Reviewing a 75-residue minibinder against an imm11 family protein from *Treponema*

The most distinctive residue at this site is a tryptophan on a helix of the target, with phenylalanines as close neighbors. The target is an imm11 family protein from an unclassified *Treponema*, possibly one domain of it. Every structure and binding effect described here was computed; none was measured.

Target sequence: MKIYILENEPENYRWLEYIGNWFDFFHGLNLIAKPLGTCEHVIRCKPIRDKKERVLGDYPVFSVPAISQRAKDVLEPYFGDYVEIFPLETGKLGKYYFMHIINALDCLDEAKSDIVYFSDHSGILKIKKTVFNSHLNDENSKIFVLKQDIGGNIYVNEQTKQLIEQSELEGFVFIELSELE
Starting binder sequence: MKKNKNRRYASESMLEFVREFFAEKLKEFKKADPEKKKKMKEDIKELYEFGLLISRAKVVTEEVQDFDEKIQAAS

Computed backbone of the complex, before any changes:
């Protein structure tokens, strides 16, 4: 099974930023890999200041996943209950959505992985080389984050990569885990 | 200059916020007496989680790692 890290494409596409205090955004909305159910808060975003001549593409993240209407039409039925999708307020930019990933998996092999911990050993700072255990399968690996590192990478499988590419969605990058070094 | 072509989720404004936020927290930590430093270290774990959760860009991870190292050095 081949797993990739999902990132936005940073050279040719513009992305978004939250309008407001980033610390309050995260803690006020409790945006951890848990179901929100509904989202009564208006999440306001604007384009970043740089790259004014670039388009947003289909994956214009704002440090968390965000997708175009075109990407939502393809991905929402495919991801099913692994995500929750809520509208963003972006003014006249068109329709964009926060894609909240709620599929947090306990699939990290900590013994075989190359992990940098915080100096007080309270948790994972970053993963330099990710090794998964046998709990990962073709269905549960469509899109996920690690329970042990919720703020870390977003992972997808080969099927997800092929769907995005065959749908000609733009602005997604798939990083092979061997390139993490 | 391929090392400077970082893949980034974060904007320049977010990077500026993170840098200023941690710089202010480091200043506060350095001024704190030993008892307050202990309390601040417990709160710092939340700041690490915040930094990593709102950014998956390597640049912000480096800012969090730099902050962690400086807190230890000032402990």
């Amino acid at each position: 099974m081949k797993i990739y890290i999902l990132e936005n494409e940073p050279e040719n596409y513009r992305w978004l930023e939250y309008i407001g205090n980033w610390f309050d955004f995260f803690h006020g909305l409790n945006l951890i890999a848990k179901p929100l159910g509904t989202c009564e808060h208006v999440i306001r975003c604007k384009p970043i200041r740089d790259k004014k001549e670039r388009v947003l593409g289909d994956y214009p993240v704002f440090s968390v996943p965000a997708i175009s209407q075109r990407a939502k039409d393809v991905l929402e039925p495919y991801f099913g209950d692994y995500v929750e999708i809520f509208p963003l307020e972006t003014g006249k930019l068109g329709k964009y959505y926060f894609m909240h990933i709620i599929n947090a998996l306990d699939c990290l092999d900590e013994a075989k992985s190359d992990i940098v911990y915080f100096s007080d050993h309270s948790g994972i700072l970053k993963i330099k080389k990710t090794v998964f255990n046998s709990h990962l399968n073709d269905e549960n690996s469509k899109i996920f984050v690690l329970k042990q590192d919720i703020g870390g990478n977003i992972y997808v499988n080969e099927q997800t990569k092929q769907l995005i590419e065959q749908s000609e969605l733009e602005g997604f990058v798939f990083i092979e885990l061997s390139e993490l070094e | 200059m391929k090392k400077n072509k970082n893949r980034r989720y974060a904007s320049e404004s977010m990077l500026e916020f993170v840098r200023e936020f941690f710089a202010e927290k480091l200043k506060e930590f350095k001024k704190a007496d030993p008892e307050k430093k202990k309390k601040m270290k417990e709160d710092i774990k939340e700041l690490y989680e915040f930094g990593l959760l709102i950014s998956r860009a390597k640049v912000v991870t480096e800012e969090v790692q730099d902050f962690d190292e400086k807190i230890q050095a000032a402990s």

The tryptophan is the target's W22, which shares its helical surface with F23, F26 and H27. Around it lie acidic residues (E7, E17), a serine (S63), and a second patch formed by F118, S119, S122 and L125. In the starting model, the binder's first helix and the end of its second covered the aromatic surface, its N-terminal loop ran along the acidic edge, and its third helix lay over the second patch. Each variant below was compared with the template, meaning the best design at that point.

1. The first variant carried F50I. F50, on the binder's helix 2, packed against the target's W22, F23 and F26. The mutation was predicted to be neutral, and the template was kept. I50 held F23 and F26 and reached H27, but left W22. Isoleucine is smaller yet still nonpolar, which may be why little changed.

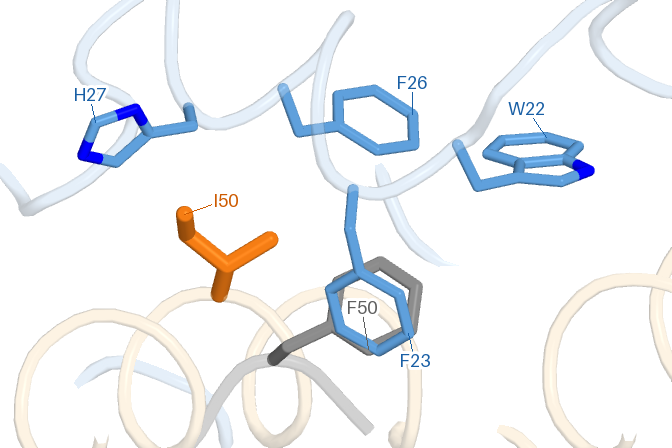
Close-up of F50I near the target's W22, F23, F26 and H27, with the old side chain in gray, the new one in orange and the target's residues in blue. Throughout, dashed lines are the polar contacts of just the one model drawn; the text goes by what most predictions agree on, which may be fewer bonds.

2. F50Y tested the same position, where F50 lay on W22, F23 and F26. It too was predicted to be neutral, so the template stood. Y50 packed on the target's I32 instead. Elsewhere, the binder's Y48 gained packing on L125 and a side-chain hydrogen bond to its backbone, and I54 reached V64, while L52 lost F118 and L125. These gains and losses may have roughly cancelled.

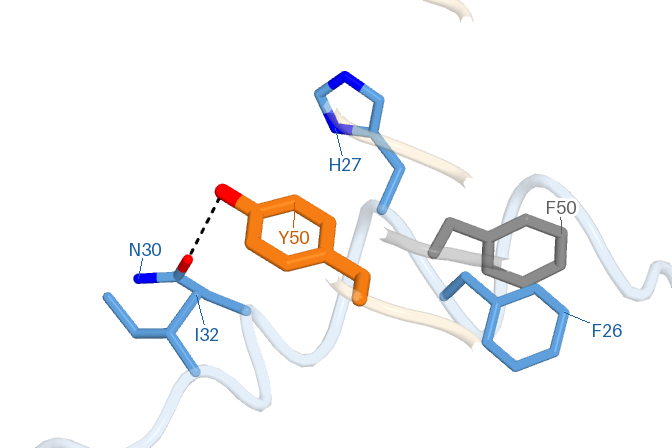
Close-up of F50Y with the target's F26, H27, N30 and I32.

3. The next variant combined E12A/K45S/L52I. On helix 1, E12 sat near the target's D50, a like charge; on helix 2, K45 packed on S122 and L52 on F118 and L125. The combination was predicted to leave binding about the same, and it was not adopted. A12 and S45 made no lasting contact, I52 exchanged L125 for G151 while keeping F118, and the binder's F17 gained the target's N21. Relief of the like-charge pair may have offset lost packing, though the variant cannot separate the two.

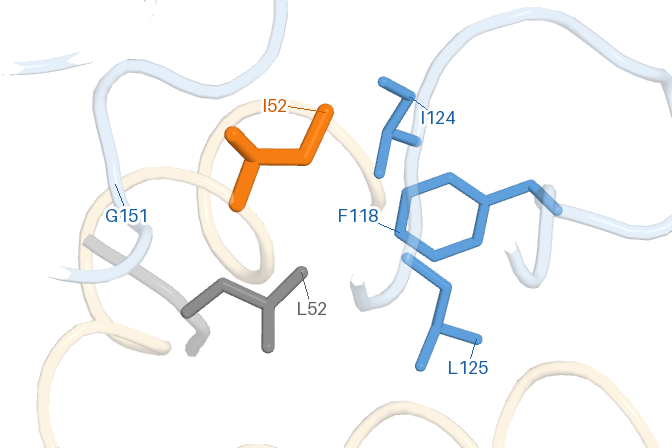
Close-up of L52I with the target's F118, I124, L125 and G151.

4. This variant carried R8K/Y48M/E49L. R8, in the N-terminal loop, only grazed the target's N8; Y48 packed on F118; the neighboring E49 had no steady partner. Together the mutations were predicted to strengthen binding, and the variant became the template. M48 stayed on F118 and L49 joined it, while K8 found no lasting contact. K45 gained a hydrogen bond to S122, but S11 lost E17, E16 lost its salt bridge with R49, and V64 left F118. Added nonpolar surface at F118 is a plausible cause, but credit cannot be divided among the three.

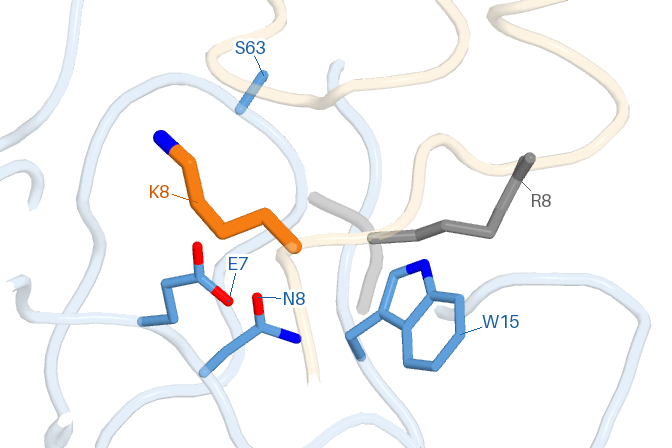
Close-up of R8K with the target's E7, N8, W15 and S63.

5. S11K/K45H/I54K came next. S11 hydrogen-bonded to the target's E17. K45 packed on F118, formed a salt bridge with D120 and hydrogen-bonded to S122. I54, late in helix 2, packed on F26, and its backbone hydrogen-bonded to S63. The variant was predicted to destabilize the complex severely, leaving the template in place. The model gave no reliable placement, so new contacts cannot be described. A charged lysine in place of I54 would suit the nonpolar F26 poorly, which may have contributed.

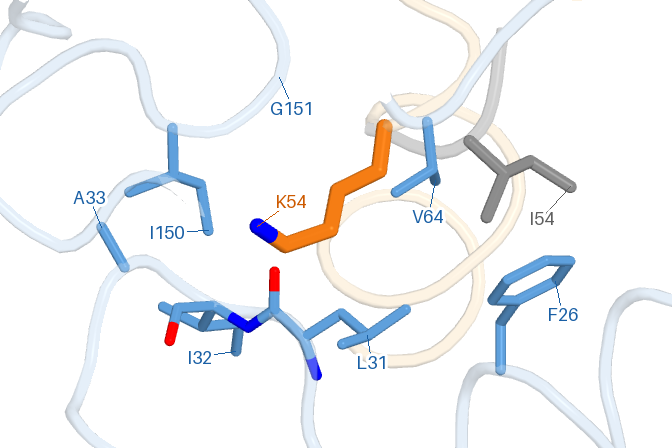
Close-up of I54K with the target's F26, L31, I32, A33, V64, I150 and G151.

6. Here the mutations were E46I/D68G/Q72E. E46, on helix 2, packed on and hydrogen-bonded to the target's H27. On helix 3, D68 packed on F118 and S119 and hydrogen-bonded to both the side chain and backbone of S119, which Q72 also touched. The set was predicted to weaken binding, and the template was retained. No dependable pose emerged. Neither isoleucine nor glycine has a side chain able to replace the lost hydrogen bonds, a likely part of the cost.

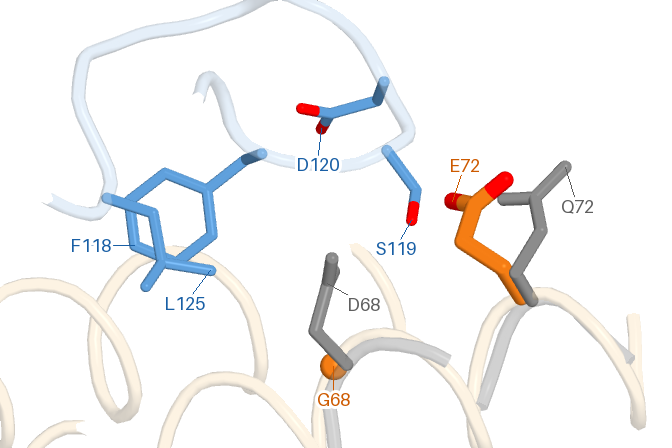
Close-up of D68G and Q72E with the target's F118, S119, D120 and L125.

7. N6S/K8R/F50I altered two loop residues and helix 2. N6 brushed the target's P10, K8 had no settled contact, and F50 packed on F23 and F26. Predicted binding was essentially unchanged, so the template was not replaced. S6 lightly touched E7, P10, V173 and I175. R8 packed on E7, hydrogen-bonded to it through its own backbone, and used its side chain to bond N8 and the backbone of S63. I50 kept both phenylalanines and added H27. The contacts do not show why these extra bonds brought no benefit.

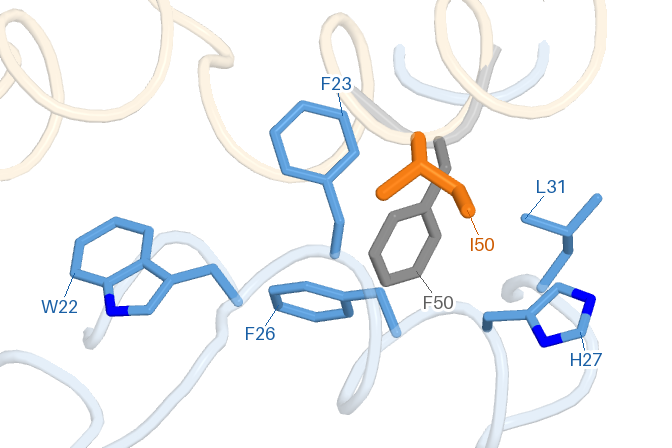
Close-up of F50I, made alongside N6S and K8R, with the target's W22, F23, F26, H27 and L31.

8. F50M was tried alone, replacing a side chain that packed on F23 and F26. It was predicted to be neutral, and the template remained as it was. M50 kept both partners and added H27, while the binder's R7 lost a salt bridge with the target's E7. Methionine is also nonpolar, which fits the small effect.

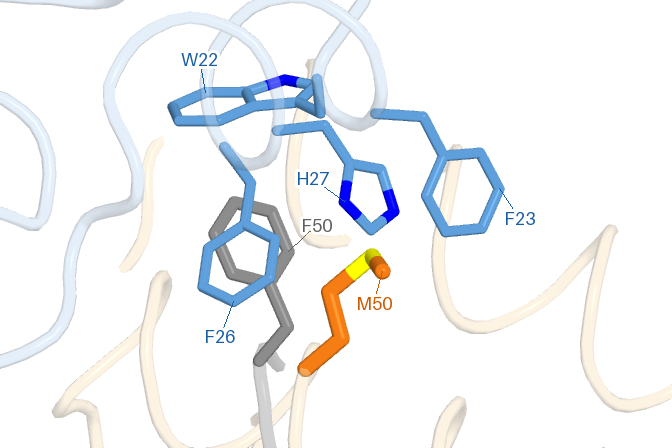
Close-up of F50M with the target's W22, F23, F26 and H27.

9. This variant joined F17M/I54Q/Q65T. F17, on helix 1, packed on W22 and F23; I54 packed on F26 with its backbone bonded to S63; Q65, on helix 3, packed on L125. The combination was predicted to diminish binding and was set aside. M17 kept only W22. Q54 left F26 for W22 and S63, with side-chain hydrogen bonds to the side chain and backbone of S63. T65 merely skimmed L125, F50 lost F23, and D68 lost S119. The new polar bonds probably did not repay the lost nonpolar packing.

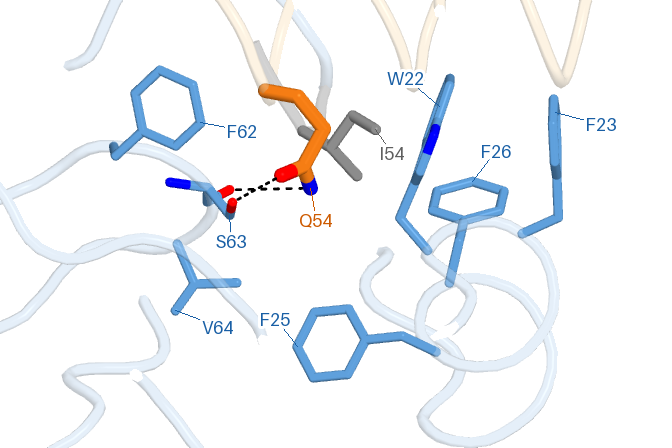
Close-up of I54Q with the target's W22, F23, F25, F26, F62, S63 and V64.

10. E46D/I54V/D68S made three side chains smaller. E46 packed on and bonded to H27, I54 contacted F26 and S63, and D68 packed on F118 and S119 and bonded to S119. The variant was predicted to be strongly deleterious, and the template was unchanged. Its placement was too uncertain to read. Shorter side chains at 46 and 68 may have reached their polar partners less well, but no single mutation can be blamed.

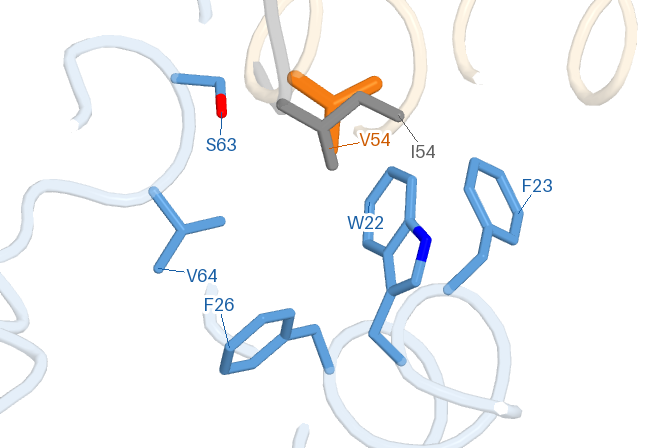
Close-up of I54V with the target's W22, F23, F26, S63 and V64.

11. K45P was a single mutation on helix 2. K45 packed on F118, paired with D120 and hydrogen-bonded to S122. The change was predicted to boost binding, and P45 entered the template. The proline packed on S122, and T61 gained L125, while L49 and D68 lost F118. Since a salt bridge disappeared, the contacts alone do not explain the gain.

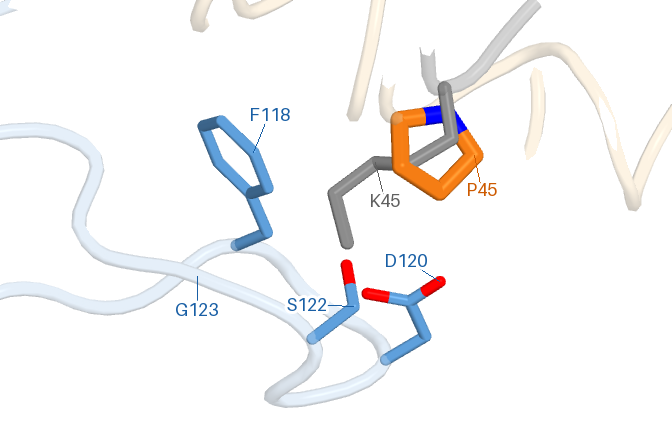
Close-up of K45P with the target's F118, D120, S122 and G123.

12. N6M/E12P/F50P followed. N6 had no steady contact, E12 formed a salt bridge with the target's R49 while lying near D50, and F50 packed on W22, F23 and F26. The variant was predicted to destabilize the complex severely and was dropped. The binder shifted: M6 skimmed P10, P12 packed on I48, and P50 only grazed H27. V64 and D68 gained F118, but E46 lost its bond to H27, L47 lost F23 and L52 lost L125. Proline tends to disrupt helices and lacks phenylalanine's bulk, a likely problem at 50.

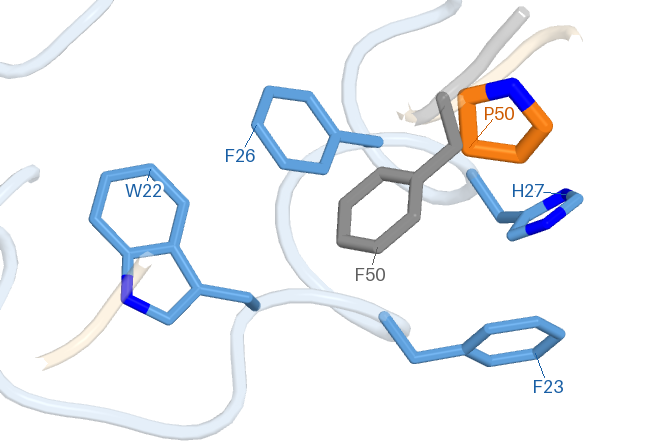
Close-up of F50P with the target's W22, F23, F26 and H27.

13. In L49E/F50M/R56V, L49 had lightly touched I32, F118, I150 and G151, and F50 had covered W22, F23 and F26. R56, in the loop after helix 2, packed on I154 and used its side chain to bond the backbones of I150 and G152. Binding was predicted to fall sharply, so the template held. The pose could not be trusted. F50M alone had been neutral on an earlier template, so suspicion leans toward the other two; valine, for one, cannot make arginine's hydrogen bonds.

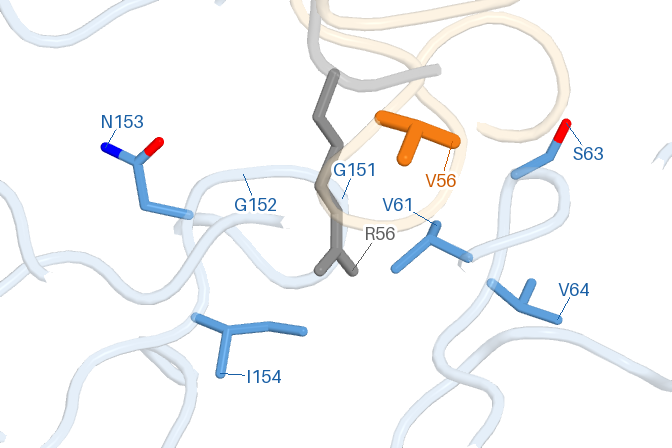
Close-up of R56V with the target's V61, S63, V64, G151, G152, N153 and I154.

14. M48Q/F50I/T61V changed helices 2 and 3. M48 packed on F118, F50 on W22, F23 and F26, and T61 on L125 and K126. The trio was predicted to be highly deleterious, and the template survived. Q48 still touched F118, I50 packed on F23, F26 and H27, and V61 kept only K126. V64 moved from L125 to F118, D68 gained F118, and L52 lost L125. Polar glutamine may suit F118 less well than methionine, but the effect was not isolated.

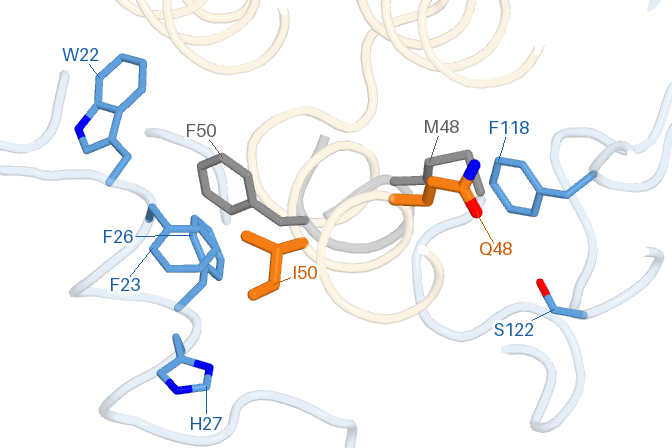
Close-up of M48Q and F50I with the target's W22, F23, F26, H27, F118 and S122.

15. Y9W/E16K/F21R altered the N-terminal loop and helix 1. Y9 packed on P10, E16 lightly touched R49, and F21 packed on F23. The variant was predicted to weaken binding and was not carried forward. W9 brushed W15 and F62, K16 found no partner, and R21 stayed on F23. P45 gained F118 and F50 exchanged W22 for H27, but E46 lost its bond to H27 and L47 lost F23. E16K placed a positive charge near the target's positive R49, one possible cost.

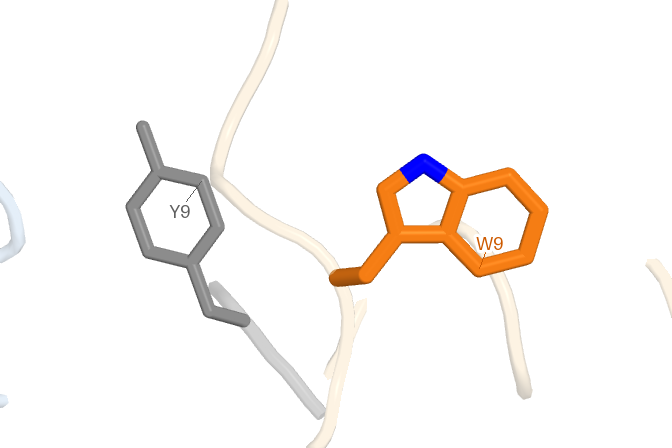
Close-up of Y9W, with no target residue near enough to be drawn.

16. N6S/M14Q/F21N replaced three residues at once. N6 had no steady contact, M14 packed on W22 and S63, and F21 packed on F23. Together they were predicted to stabilize the complex greatly, and all three joined the template. S6 hydrogen-bonded to E7 and to the backbone of N8 and packed on V173. Q14 stayed on W22 and hydrogen-bonded to S63, and the binder's N21 kept F23. F50 exchanged W22 for H27 and I54 gained F23, while L52 lost G151 and R56 lost its bond to I150's backbone. Polar side chains that gained bonds without abandoning the aromatic residues may explain this, but the credit is shared.

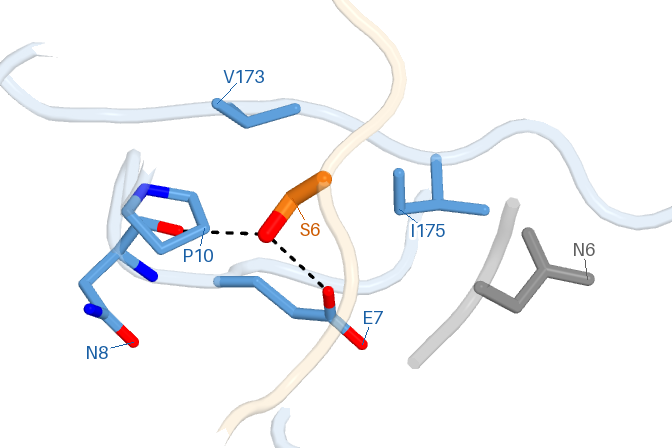
Close-up of N6S with the target's E7, N8, P10, V173 and I175.

17. Q65N shortened one side chain on helix 3, where Q65 packed on L125. The mutation was predicted to be strongly deleterious, and the template stayed. N65 still touched L125. R7 gained a salt bridge with E7 and E16 one with R49, but Y9 lost W15, S11 lost its bond to E17, and I54 lost F23. Asparagine's shorter reach may matter, yet the contacts do not account for so large a drop.

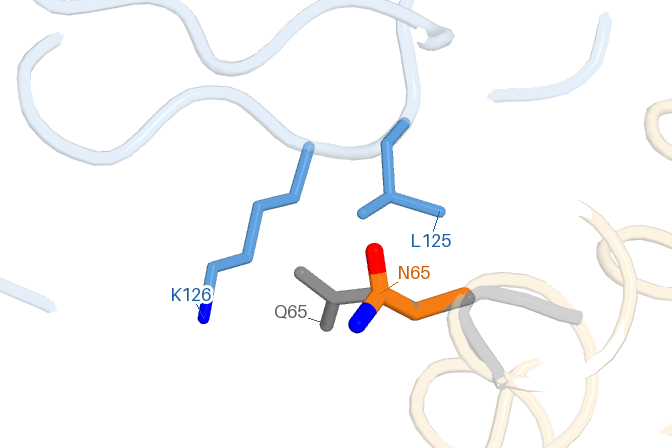
Close-up of Q65N with the target's L125 and K126.

The best design overall was therefore the template set by variant 16, which was predicted to bind far better than the start. It carried N6S, R8K, M14Q, F21N, K45P, Y48M and E49L.

Final binder sequence: MKKNKSRKYASESQLEFVRENFAEKLKEFKKADPEKKKKMKEDIPELMLFGLLISRAKVVTEEVQDFDEKIQAAS

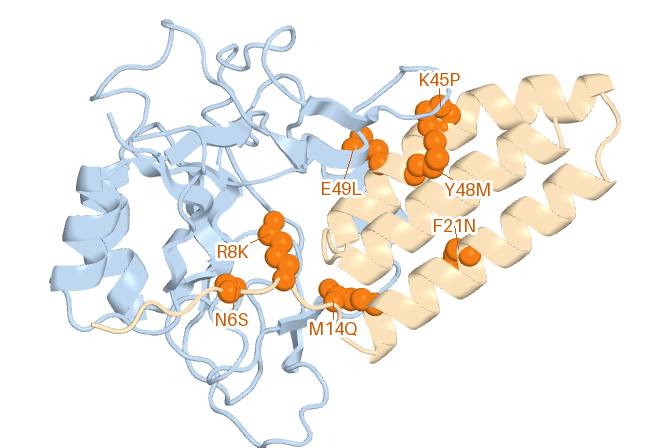
The whole final complex, with the target in pale blue, the binder in pale orange and the side chains that differ from the start shown as orange spheres.

What this target wants, as far as the predictions favor anything, is a nonpolar core with polar contacts around it. F17, L47, F50, L53 and I54 served the surface around W22, F23 and F26. Position 50 tolerated isoleucine, methionine or tyrosine when changed alone, whereas proline appeared in a strongly unfavorable combination. At 54, lysine, glutamine and valine appeared only in losing sets, so keeping isoleucine is the cautious choice.

Around that core, S6, S11, S13 and Q14 bonded to E7, E17 and S63, while E46 met H27 and R56 bonded to D149 and nearby backbone. The losses seen with changes at 46 and 56 came in combinations, so they advise caution rather than prove a need. At the second patch, M48 and L52 covered F118, and D68 bonded to S119; glycine and serine at 68 both appeared in losing sets. Proline at 45 and glutamine at 65 have the clearest support, since K45P and Q65N were tested alone. The predictions favor avoiding charge against the phenylalanines, a positive residue near R49, and several simultaneous changes to the polar anchors.